The starting design was an antibody Fv directed at large ribosomal subunit protein uL24 from Candidatus Berkelbacteria. All structures, and all judgments of whether a swap raised, lowered or preserved binding, were computed rather than measured.

Target: MKLKKNDNIMVISGRDKGKTGLIERVFGDDNKIVIKGVALAKKHVKPSQKNPQGGIIEINQKISASNVMILCPSCGKPSKIAAKITEKGKNRVCKKCGASLEAVK

Starting design: VH: QVQLLESGAELARPGASVKLSCKASGYTSKDGEYQWVRQRPGQGLEWIGAIKTEDGSTRYSQKFKGKATLTADTSSSTASMQLSSLASEDSAVYYCARPGDKRIYWGQGTSVTVSS VL: DIQMTQSPSSLSASLGGKVTITCKANQDIKNGIAWYQHKPGKGPRLLIYYLGFLYSGISSRFSGSGSGRDYSFSISNLEPEDAATYYCLQKGDDEDTFGGGTKLEIK

Predicted complex (target, then binder):
């Protein structure tokens, strides 16, 4: 999986097309991700001690990583990720402009 | 360590051409996209165009088509902009930019003065 | 051609305050808006990309939002270093377009 936690992405297909957000979690084995505030589903929960009213809550569903693209800060566009091998290891770069997509500490 | 070094100031007569250069050093990749921007005295920033070194493709502001010609040489890590048919309104500071590992790096600016 | 009308052209504000700058496009923006800071003698500095994403290393005092043709940028808890000229930039498929700029002075 080329995508990482805290990547800024845009949903490019499916019901949430056009929405943007940060990746909260990556599920490499399933090629799935969770994006904070995106792909919300409503779930009915029974009354409990912590939620005595019960009711409907929203949860973030997993979505396919193939349905998103990373937002390149240099291009300002949804872009595919390329790998560049450097002396320091693999870096992710924007396929359109070559900008690094790695976080700066 | 990463930097873009632009060529020196230019003084030109109306109708002449100048070629500005932008040399990259310290980058981990030889390929990238160079952008050019200018600022005329007392004016805001103007986007001129961009060149992608991987395939040589260019984008130009409509205003600068025919005025600016962008080229790049990946072997020397140098982008160039030729400005043709210079007029007094082309007097400005010209900047190049290219994304790197940590941020978008900018050159120091090249002053072009067109005097009649 | 896409044109970006940036307002105000200048403003003055006190330390610790908040300012808001707007950009209005003459047509819908496809690829979002970036916001740059520019100080004399230095290259422009990217602050915000694609509407509201902070560029790496940029303080969360900077924020951006908007949709369609109307975009805004804010700086909270103003510091002396925030004195600069700020620009919106629309990122197009064929060309990019700067707004006219907003000169911010800190009292």
């Amino acid at each position: 999986m080329k995508l990482k936690k805290n990547d800024n992405i845009m949903v490019i297909s499916g019901r949430d097309k056009g929405k943007t957000g940060l990746i909260e979690r990556v599920f490499g084995d399933d090629n799935k991700i969770v994006i904070k505030g995106v792909a919300l589903a409503k779930k009915h929960v029974k009354p409990s001690q912590k939620n005595p009213q019960g009711g409907i809550i929203e949860i973030n569903q997993k979505i396919s990583a193939s349905n998103v693209m990373i937002l390149c800060p240099s291009c300002g566009k949804p872009s595919k990720i390329a790998a560049k091998i450097t002396e320091k290891g693999k870096n992710r770069v924007c396929k359109k402009c070559g900008a690094s997509l790695e976080a700066v500490k | 360590q990463v930097q873009l070094l632009e060529s020196g100031a230019e003084l030109a007569r109306p109708g002449a051409s100048v070629k500005l250069s932008c040399k990259a050093s310290g980058y981990t990749s030889k390929d990238g996209e160079y952008q050019w921007v200018r600022q005329r005295p007392g004016q805001g920033l103007e986007w001129i165009g961009a060149i992608k070194t991987e395939d040589g493709s260019t984008r130009y502001s409509q205003k600068f088509k025919g005025k600016a010609t962008l080229t790049a040489d990946t072997s020397s890590s140098t982008a160039s902009m030729q400005l043709s048919s210079l007029a007094s309104e082309d007097s400005a500071v010209y900047y190049c930019a290219r994304p790197g590992d940590k941020r978008i790096y900018w050159g120091q600016g090249t002053s072009v003065t067109v005097s009649s | 051609d896409i044109q970006m009308t940036q307002s105000p052209s200048s403003l003055s504000a006190s330390l610790g305050g908040k300012v808001t700058i707007t950009c209005k496009a003459n047509q819908d923006i496809k690829n979002g808006i970036a916001w740059y800071q520019h100080k004399p003698g230095k290259g422009p500095r990217l602050l915000i990309y694609y509407l509201g994403f902070l560029y790496s290393g940029i303080s969360s005092r900077f924020s951006g939002s908007g949709s369609g043709r109307d975009y805004s940028f804010s700086i909270s808890n103003l510091e002396p270093e925030d004195a600069a000229t700020y620009y919106c930039l629309q990122k197009g498929d064929d060309e990019d377009t700067f707004g006219g700029g907003t000169k911010l002075e800190i009292k």

Numbering ran sequentially along each chain, without an antibody scheme. Light-chain Y49, Y50 and F53 lay across a target patch including N8, M10, T20 and L71, while light-chain K91, G92 and D93 met target S74, C75 and K77. The heavy-chain loops reached target S74 and the stretch from K96 to V104. Each candidate was built on the best design so far, called the template.

## Candidate 1

Light-chain N31, which rested against target K77, became glutamate. Bearing N31E, the binder was predicted to bind less strongly. E31 still touched K77 but formed no salt bridge, and heavy-chain K52 lost its packing with target K96. The added charge apparently earned nothing.

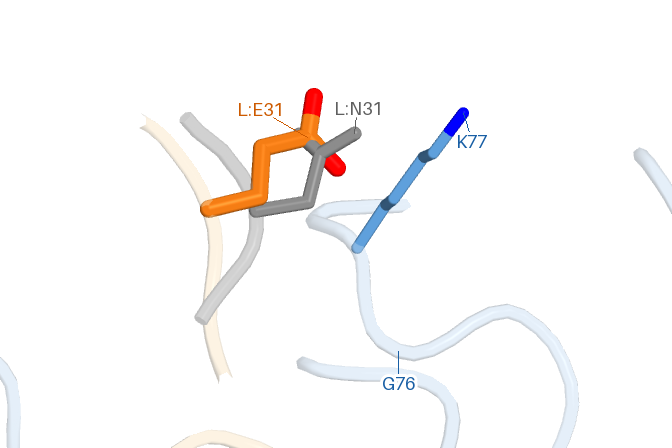
Light-chain N31E, with the old side chain in gray, the new one in orange, and target G76 and K77 in blue. Each close-up shows one of several predicted models, with close polar atoms joined by dashes; the description keeps to bonds found in a majority of the models.

## Candidate 2

Light-chain K91S shortened a lysine that hydrogen-bonded to the target S74 backbone and touched C75. Modelling placed K91S far below the template. No reliable pose emerged, but serine was probably too short to replace those contacts.

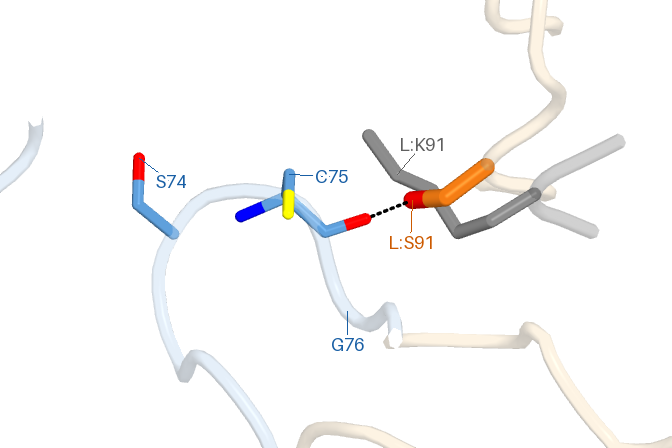
Light-chain K91S beside target S74, C75 and G76.

## Candidate 3

Heavy-chain T28S accompanied light-chain Y49F/Y50Q. T28 grazed target T86, Y49 hydrogen-bonded to target N8 and covered L71 to P73, and Y50 lay on target M10, T20 and L71. Against the template, the variant lost heavily on predicted affinity. Its placement was uncertain. Removing the Y49 hydroxyl and the Y50 ring could each have contributed.

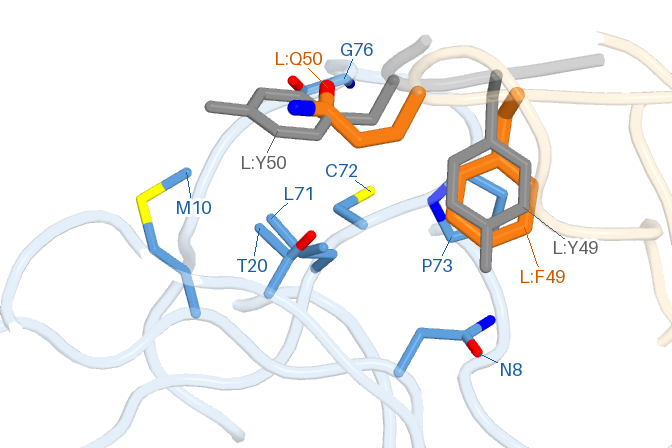
Light-chain Y49F/Y50Q with target N8, M10, T20 and L71.

## Candidate 4

Light-chain Y49I replaced the framework tyrosine that contacted target N8, L71, C72 and P73. Judged against the template, it conferred greatly diminished predicted binding. The model did not settle on a pose. Isoleucine is hydrophobic but lacks both the flat ring and the hydroxyl, suggesting that hydrophobicity alone was insufficient here.

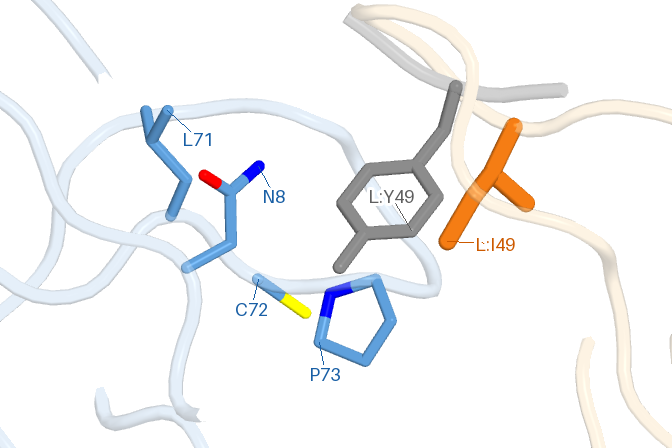
Light-chain Y49I with target N8, L71, C72 and P73.

## Candidate 5

Heavy-chain E33K joined light-chain N31T/Y55T. E33 touched target C97 and shared a backbone hydrogen bond with it, while N31 and Y55 met target K77 and P73, respectively. With these swaps, predicted binding suffered badly. New contacts could not be assigned. Reversing a charge near target K96 may have caused repulsion, though no swap was isolated.

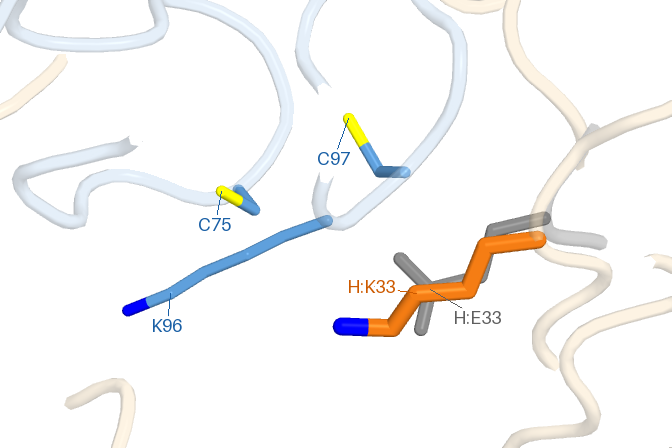
Heavy-chain E33K near target C75, K96 and C97.

## Candidate 6

Heavy-chain G100L added a side chain in CDR-H3 where glycine had only brushed target S100. Carrying G100L, the binder was expected to bind less strongly. Its pose was unresolved. Leucine may have crowded the loop or disfavored a backbone shape that glycine allowed.

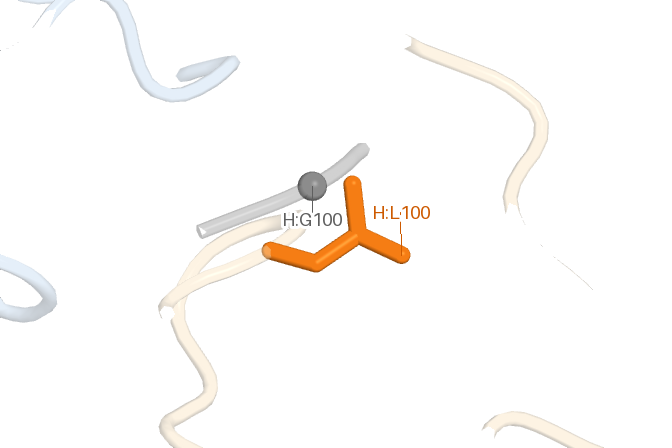
Heavy-chain G100L, with no target residue near enough to be drawn.

## Candidate 7

Heavy-chain E33Y/D101S came with light-chain Y55G. E33 had met target C97, D101 had skimmed target N91, S100 and V104, and Y55 had leaned on target P73. The calculation put this candidate far below the template, without a dependable pose. Glycine might have left a gap beside P73, but either heavy-chain swap could also have been responsible.

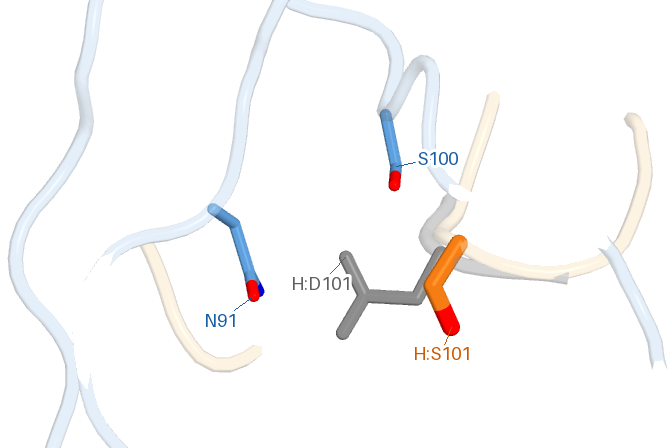
Heavy-chain D101S near target N91 and S100.

## Candidate 8

Light-chain N31D/Y49I/Y50L changed the neighbor of target K77 and both tyrosines around target L71. The variant lost to the template by a wide margin on computed affinity. It could not be placed reliably. Y49I had been damaging alone, and its companions evidently did not rescue it.

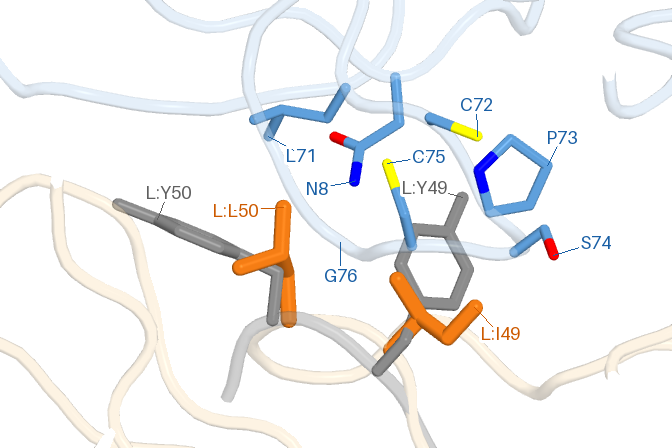
Light-chain Y49I/Y50L with target N8 and L71 through G76.

## Candidate 9

Heavy-chain T28N/D101T altered two residues in marginal contact with the target, and light-chain F53Q replaced a ring lying on target N8, T20 and L71. Relative to the template, the combination conferred much weaker modelled binding. No trustworthy geometry resulted. F53 had been the most engaged of these residues, making its loss a plausible but unproven cause.

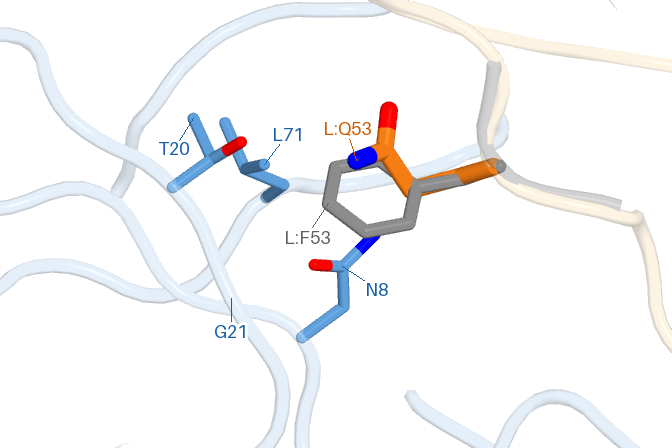
Light-chain F53Q with target N8, T20, G21 and L71.

## Candidate 10

Heavy-chain P99Y was combined with light-chain S56E/K91L. P99 sat against target S74 and A99, while S56 and K91 hydrogen-bonded to the target backbone at V104 and S74. Here, predicted binding suffered severely, and the pose was doubtful. Leucine cannot donate lysine's side-chain hydrogen bond, and tyrosine may have been too bulky for proline's place.

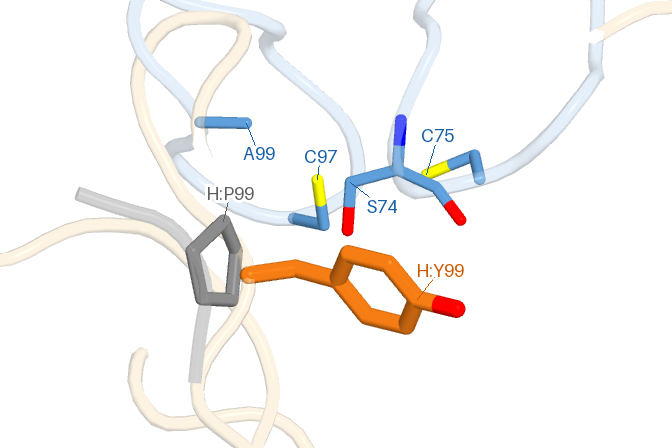
Heavy-chain P99Y laid onto the template's pose, with target S74, C75, C97 and A99.

## Candidate 11

Heavy-chain D101E lengthened the acid that skimmed target N91, S100 and V104. Bearing D101E, the binder was predicted to bind with about the same strength, and the template was kept. E101 hydrogen-bonded to N91 and made a backbone hydrogen bond with S100, while heavy-chain K52 lost its packing with target K96. The gains and the loss may have cancelled.

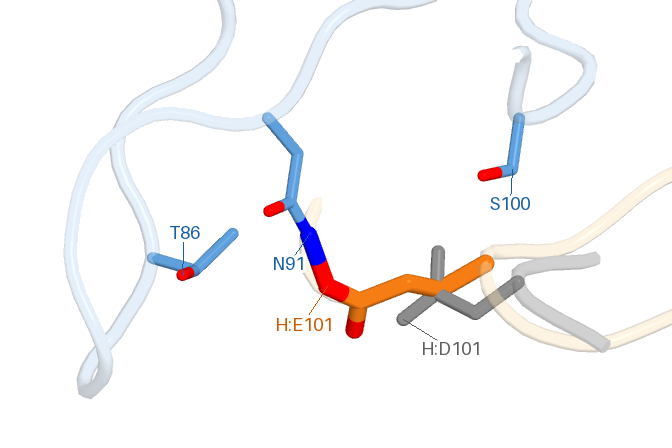
Heavy-chain D101E with target T86, N91 and S100.

## Candidate 12

Heavy-chain E54R/K102R/I104L changed residues that, respectively, grazed target K95, rested on V104 and touched S74. Modelling ranked the trio far below the template. Without a credible pose, contacts offered no explanation, although turning an acid into arginine near target K95 may have been electrostatically costly.

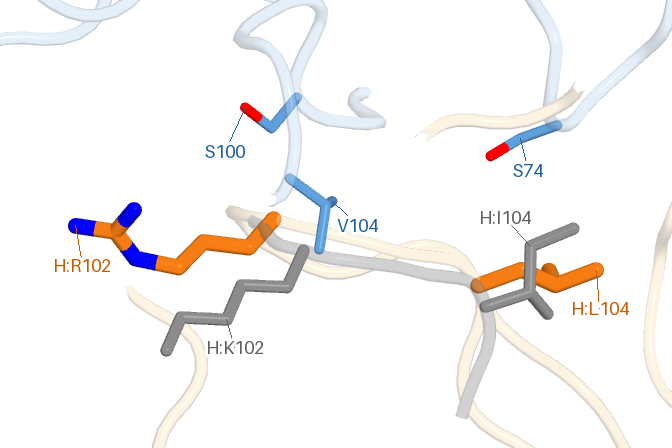
Heavy-chain K102R/I104L with target S74, S100 and V104.

## Candidate 13

Light-chain Y50L, now alone, replaced the tyrosine over target M10, T20 and L71. Against the template, it lost greatly on predicted affinity. Its binding mode was undetermined. Leucine probably could not span these strand residues as the broad ring had, consistent with both earlier candidates that removed Y50.

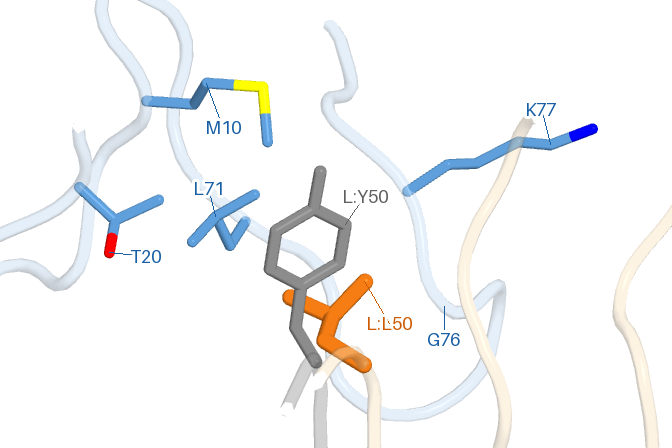
Light-chain Y50L with target M10, T20 and L71.

## Candidate 14

Heavy-chain K52R replaced a CDR-H2 lysine that lay along target K96 and hydrogen-bonded to its backbone. Judged against the template, K52R conferred improved predicted binding, and this candidate became the template. R52 kept the packing without the hydrogen bond. Elsewhere, target K84 gained a hydrogen bond from heavy-chain T28 and a salt bridge with heavy-chain D101. The benefit may therefore have been indirect, through a resettling of the heavy-chain loops.

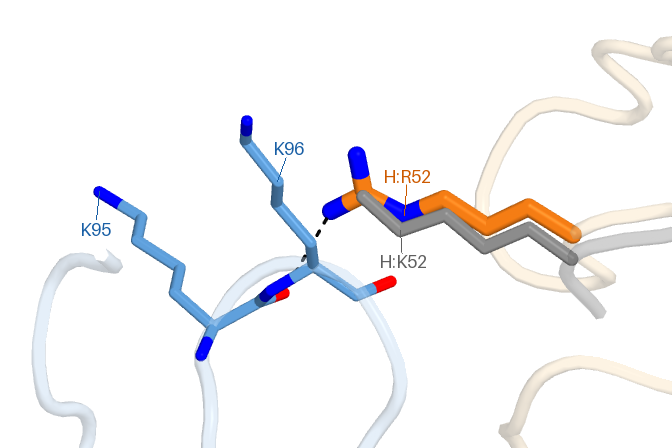
Heavy-chain K52R beside target K95 and K96.

## Candidate 15

Light-chain S56T/K91P/G92S was added to the K52R template. In the starting design, these residues had formed hydrogen bonds with target V104, S74 and K77, respectively. With this set, computed binding suffered greatly. No firm pose was found. Proline removed the lysine's amine and, along with the loss of the flexible glycine, may have distorted CDR-L3.

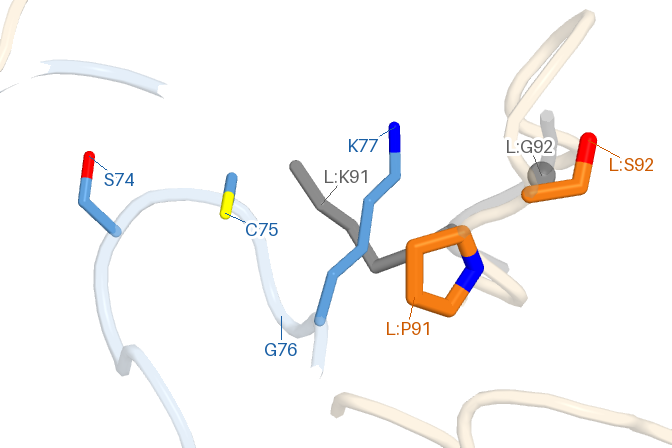
Light-chain K91P/G92S with target S74 through K77.

## Candidate 16

Light-chain K91Y put a ring where lysine had reached target S74 and C75. With K91Y, the binder was predicted to bind far less strongly. Its contacts remained uncertain. Since both small serine and large tyrosine had fared poorly, the site seemed to favor lysine's slender reach and terminal amine.

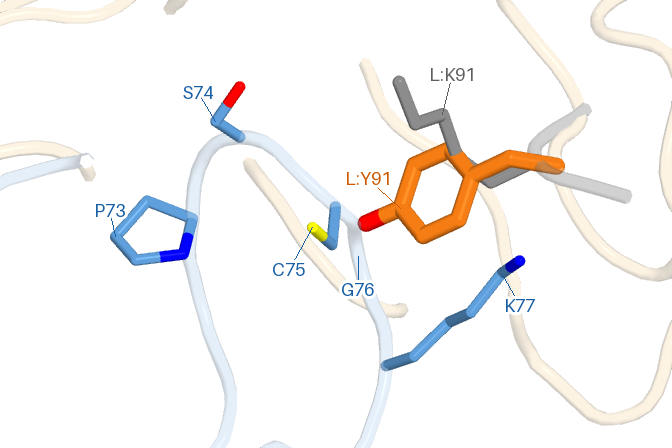
Light-chain K91Y laid onto the template's pose, with target P73 through K77.

## Candidate 17

Heavy-chain K102A trimmed a lysine that only grazed target V104 in this template. The prediction placed K102A below the template. A102 nestled against V104, and heavy-chain D31 gained a salt bridge with target K84. However, heavy-chain T28 and D101 lost their bonds to K84, and heavy-chain P99 left target C97. Those losses probably outweighed the gains.

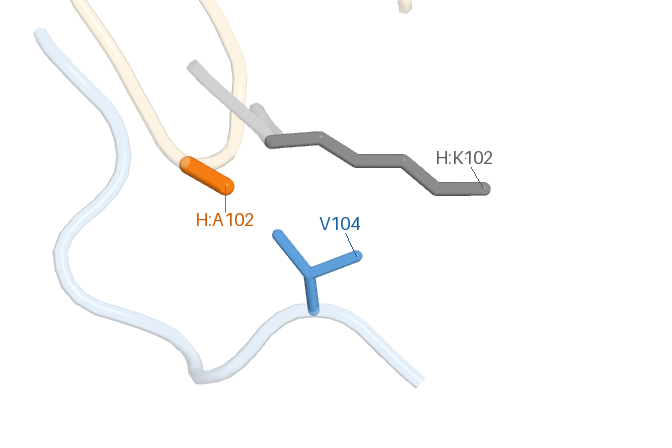
Heavy-chain K102A beside target V104.

## Candidate 18

Heavy-chain S29L/K102A was paired with light-chain Y55Q. S29 had touched target K84, K102 had grazed target V104, and Y55 had rested on target P73. Against the template, the variant won by a large margin on predicted affinity, and all three swaps were kept.

The pose shifted. L29 settled against target V93 and S100, A102 made backbone hydrogen bonds with target S74 and S100 and touched A103, and Q55 hydrogen-bonded to the target P73 backbone. Heavy-chain D31 formed a salt bridge with target K84 as heavy-chain T28 let go. Heavy-chain R52 moved its packing from target K96 to C97, heavy-chain P99 gained target C75, and heavy-chain E33 lost its backbone bond to C97.

Leucine plausibly supplied a hydrophobic anchor, while the smaller alanine and glutamine let CDR-H3 approach the target backbone. Because K102A alone had ranked lower, the gain needed at least one of its partners, but no single swap could be credited.

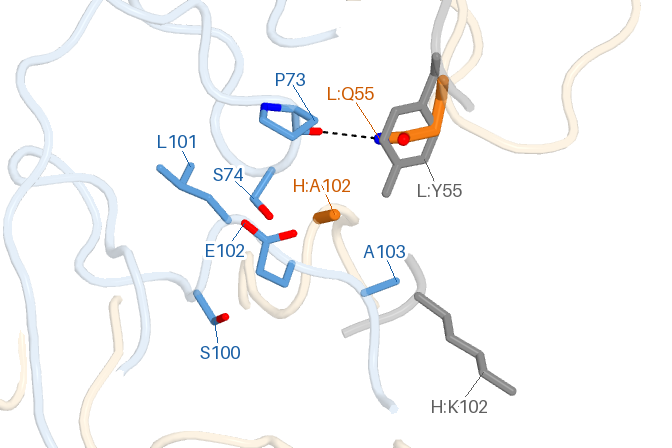
Heavy-chain K102A and light-chain Y55Q, with the earlier binder laid onto the candidate's pose, near target P73, S74, S100 and A103.

## The final design

Candidate 18 was the best overall, with a confidently modelled interface and far better predicted binding than the start. It carried heavy-chain S29L/K52R/K102A and light-chain Y55Q.

Final design: VH: QVQLLESGAELARPGASVKLSCKASGYTLKDGEYQWVRQRPGQGLEWIGAIRTEDGSTRYSQKFKGKATLTADTSSSTASMQLSSLASEDSAVYYCARPGDARIYWGQGTSVTVSS VL: DIQMTQSPSSLSASLGGKVTITCKANQDIKNGIAWYQHKPGKGPRLLIYYLGFLQSGISSRFSGSGSGRDYSFSISNLEPEDAATYYCLQKGDDEDTFGGGTKLEIK

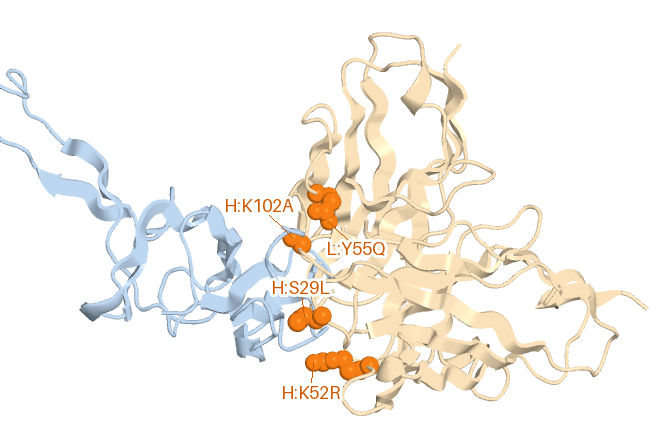
The final complex, with the target in pale blue, the binder in pale orange, and side chains that differ from the start as orange spheres.

## What the predictions favored

The predictions favored aromatic rings over the target's N8, M10, T20 and L71 patch. Light-chain Y49 and Y50 had support from single swaps, and F53 only from a combination. Along the target's P73 to K77 stretch, they favored hydrogen bonds involving the backbone: in the final model, light-chain Q55 bonded to target P73, light-chain K91 to C75 and light-chain G92 to K77.

On the other side, they favored arginine at heavy-chain 52, bonding to the target backbone at K95 and K96. Hydrophobic heavy-chain L29 and small A102 were favored in combination with light-chain Q55, with CDR-H3 lying close against target S74 and S100. The acidic heavy-chain D31 and E54 paired with target K84, though neither was tested alone.

The predictions argued against aliphatic replacements for light-chain Y49 or Y50, against replacing light-chain K91, and against bulk at heavy-chain G100. They also disfavored light-chain N31E, despite the neighboring target lysine, and heavy-chain K102A on its own.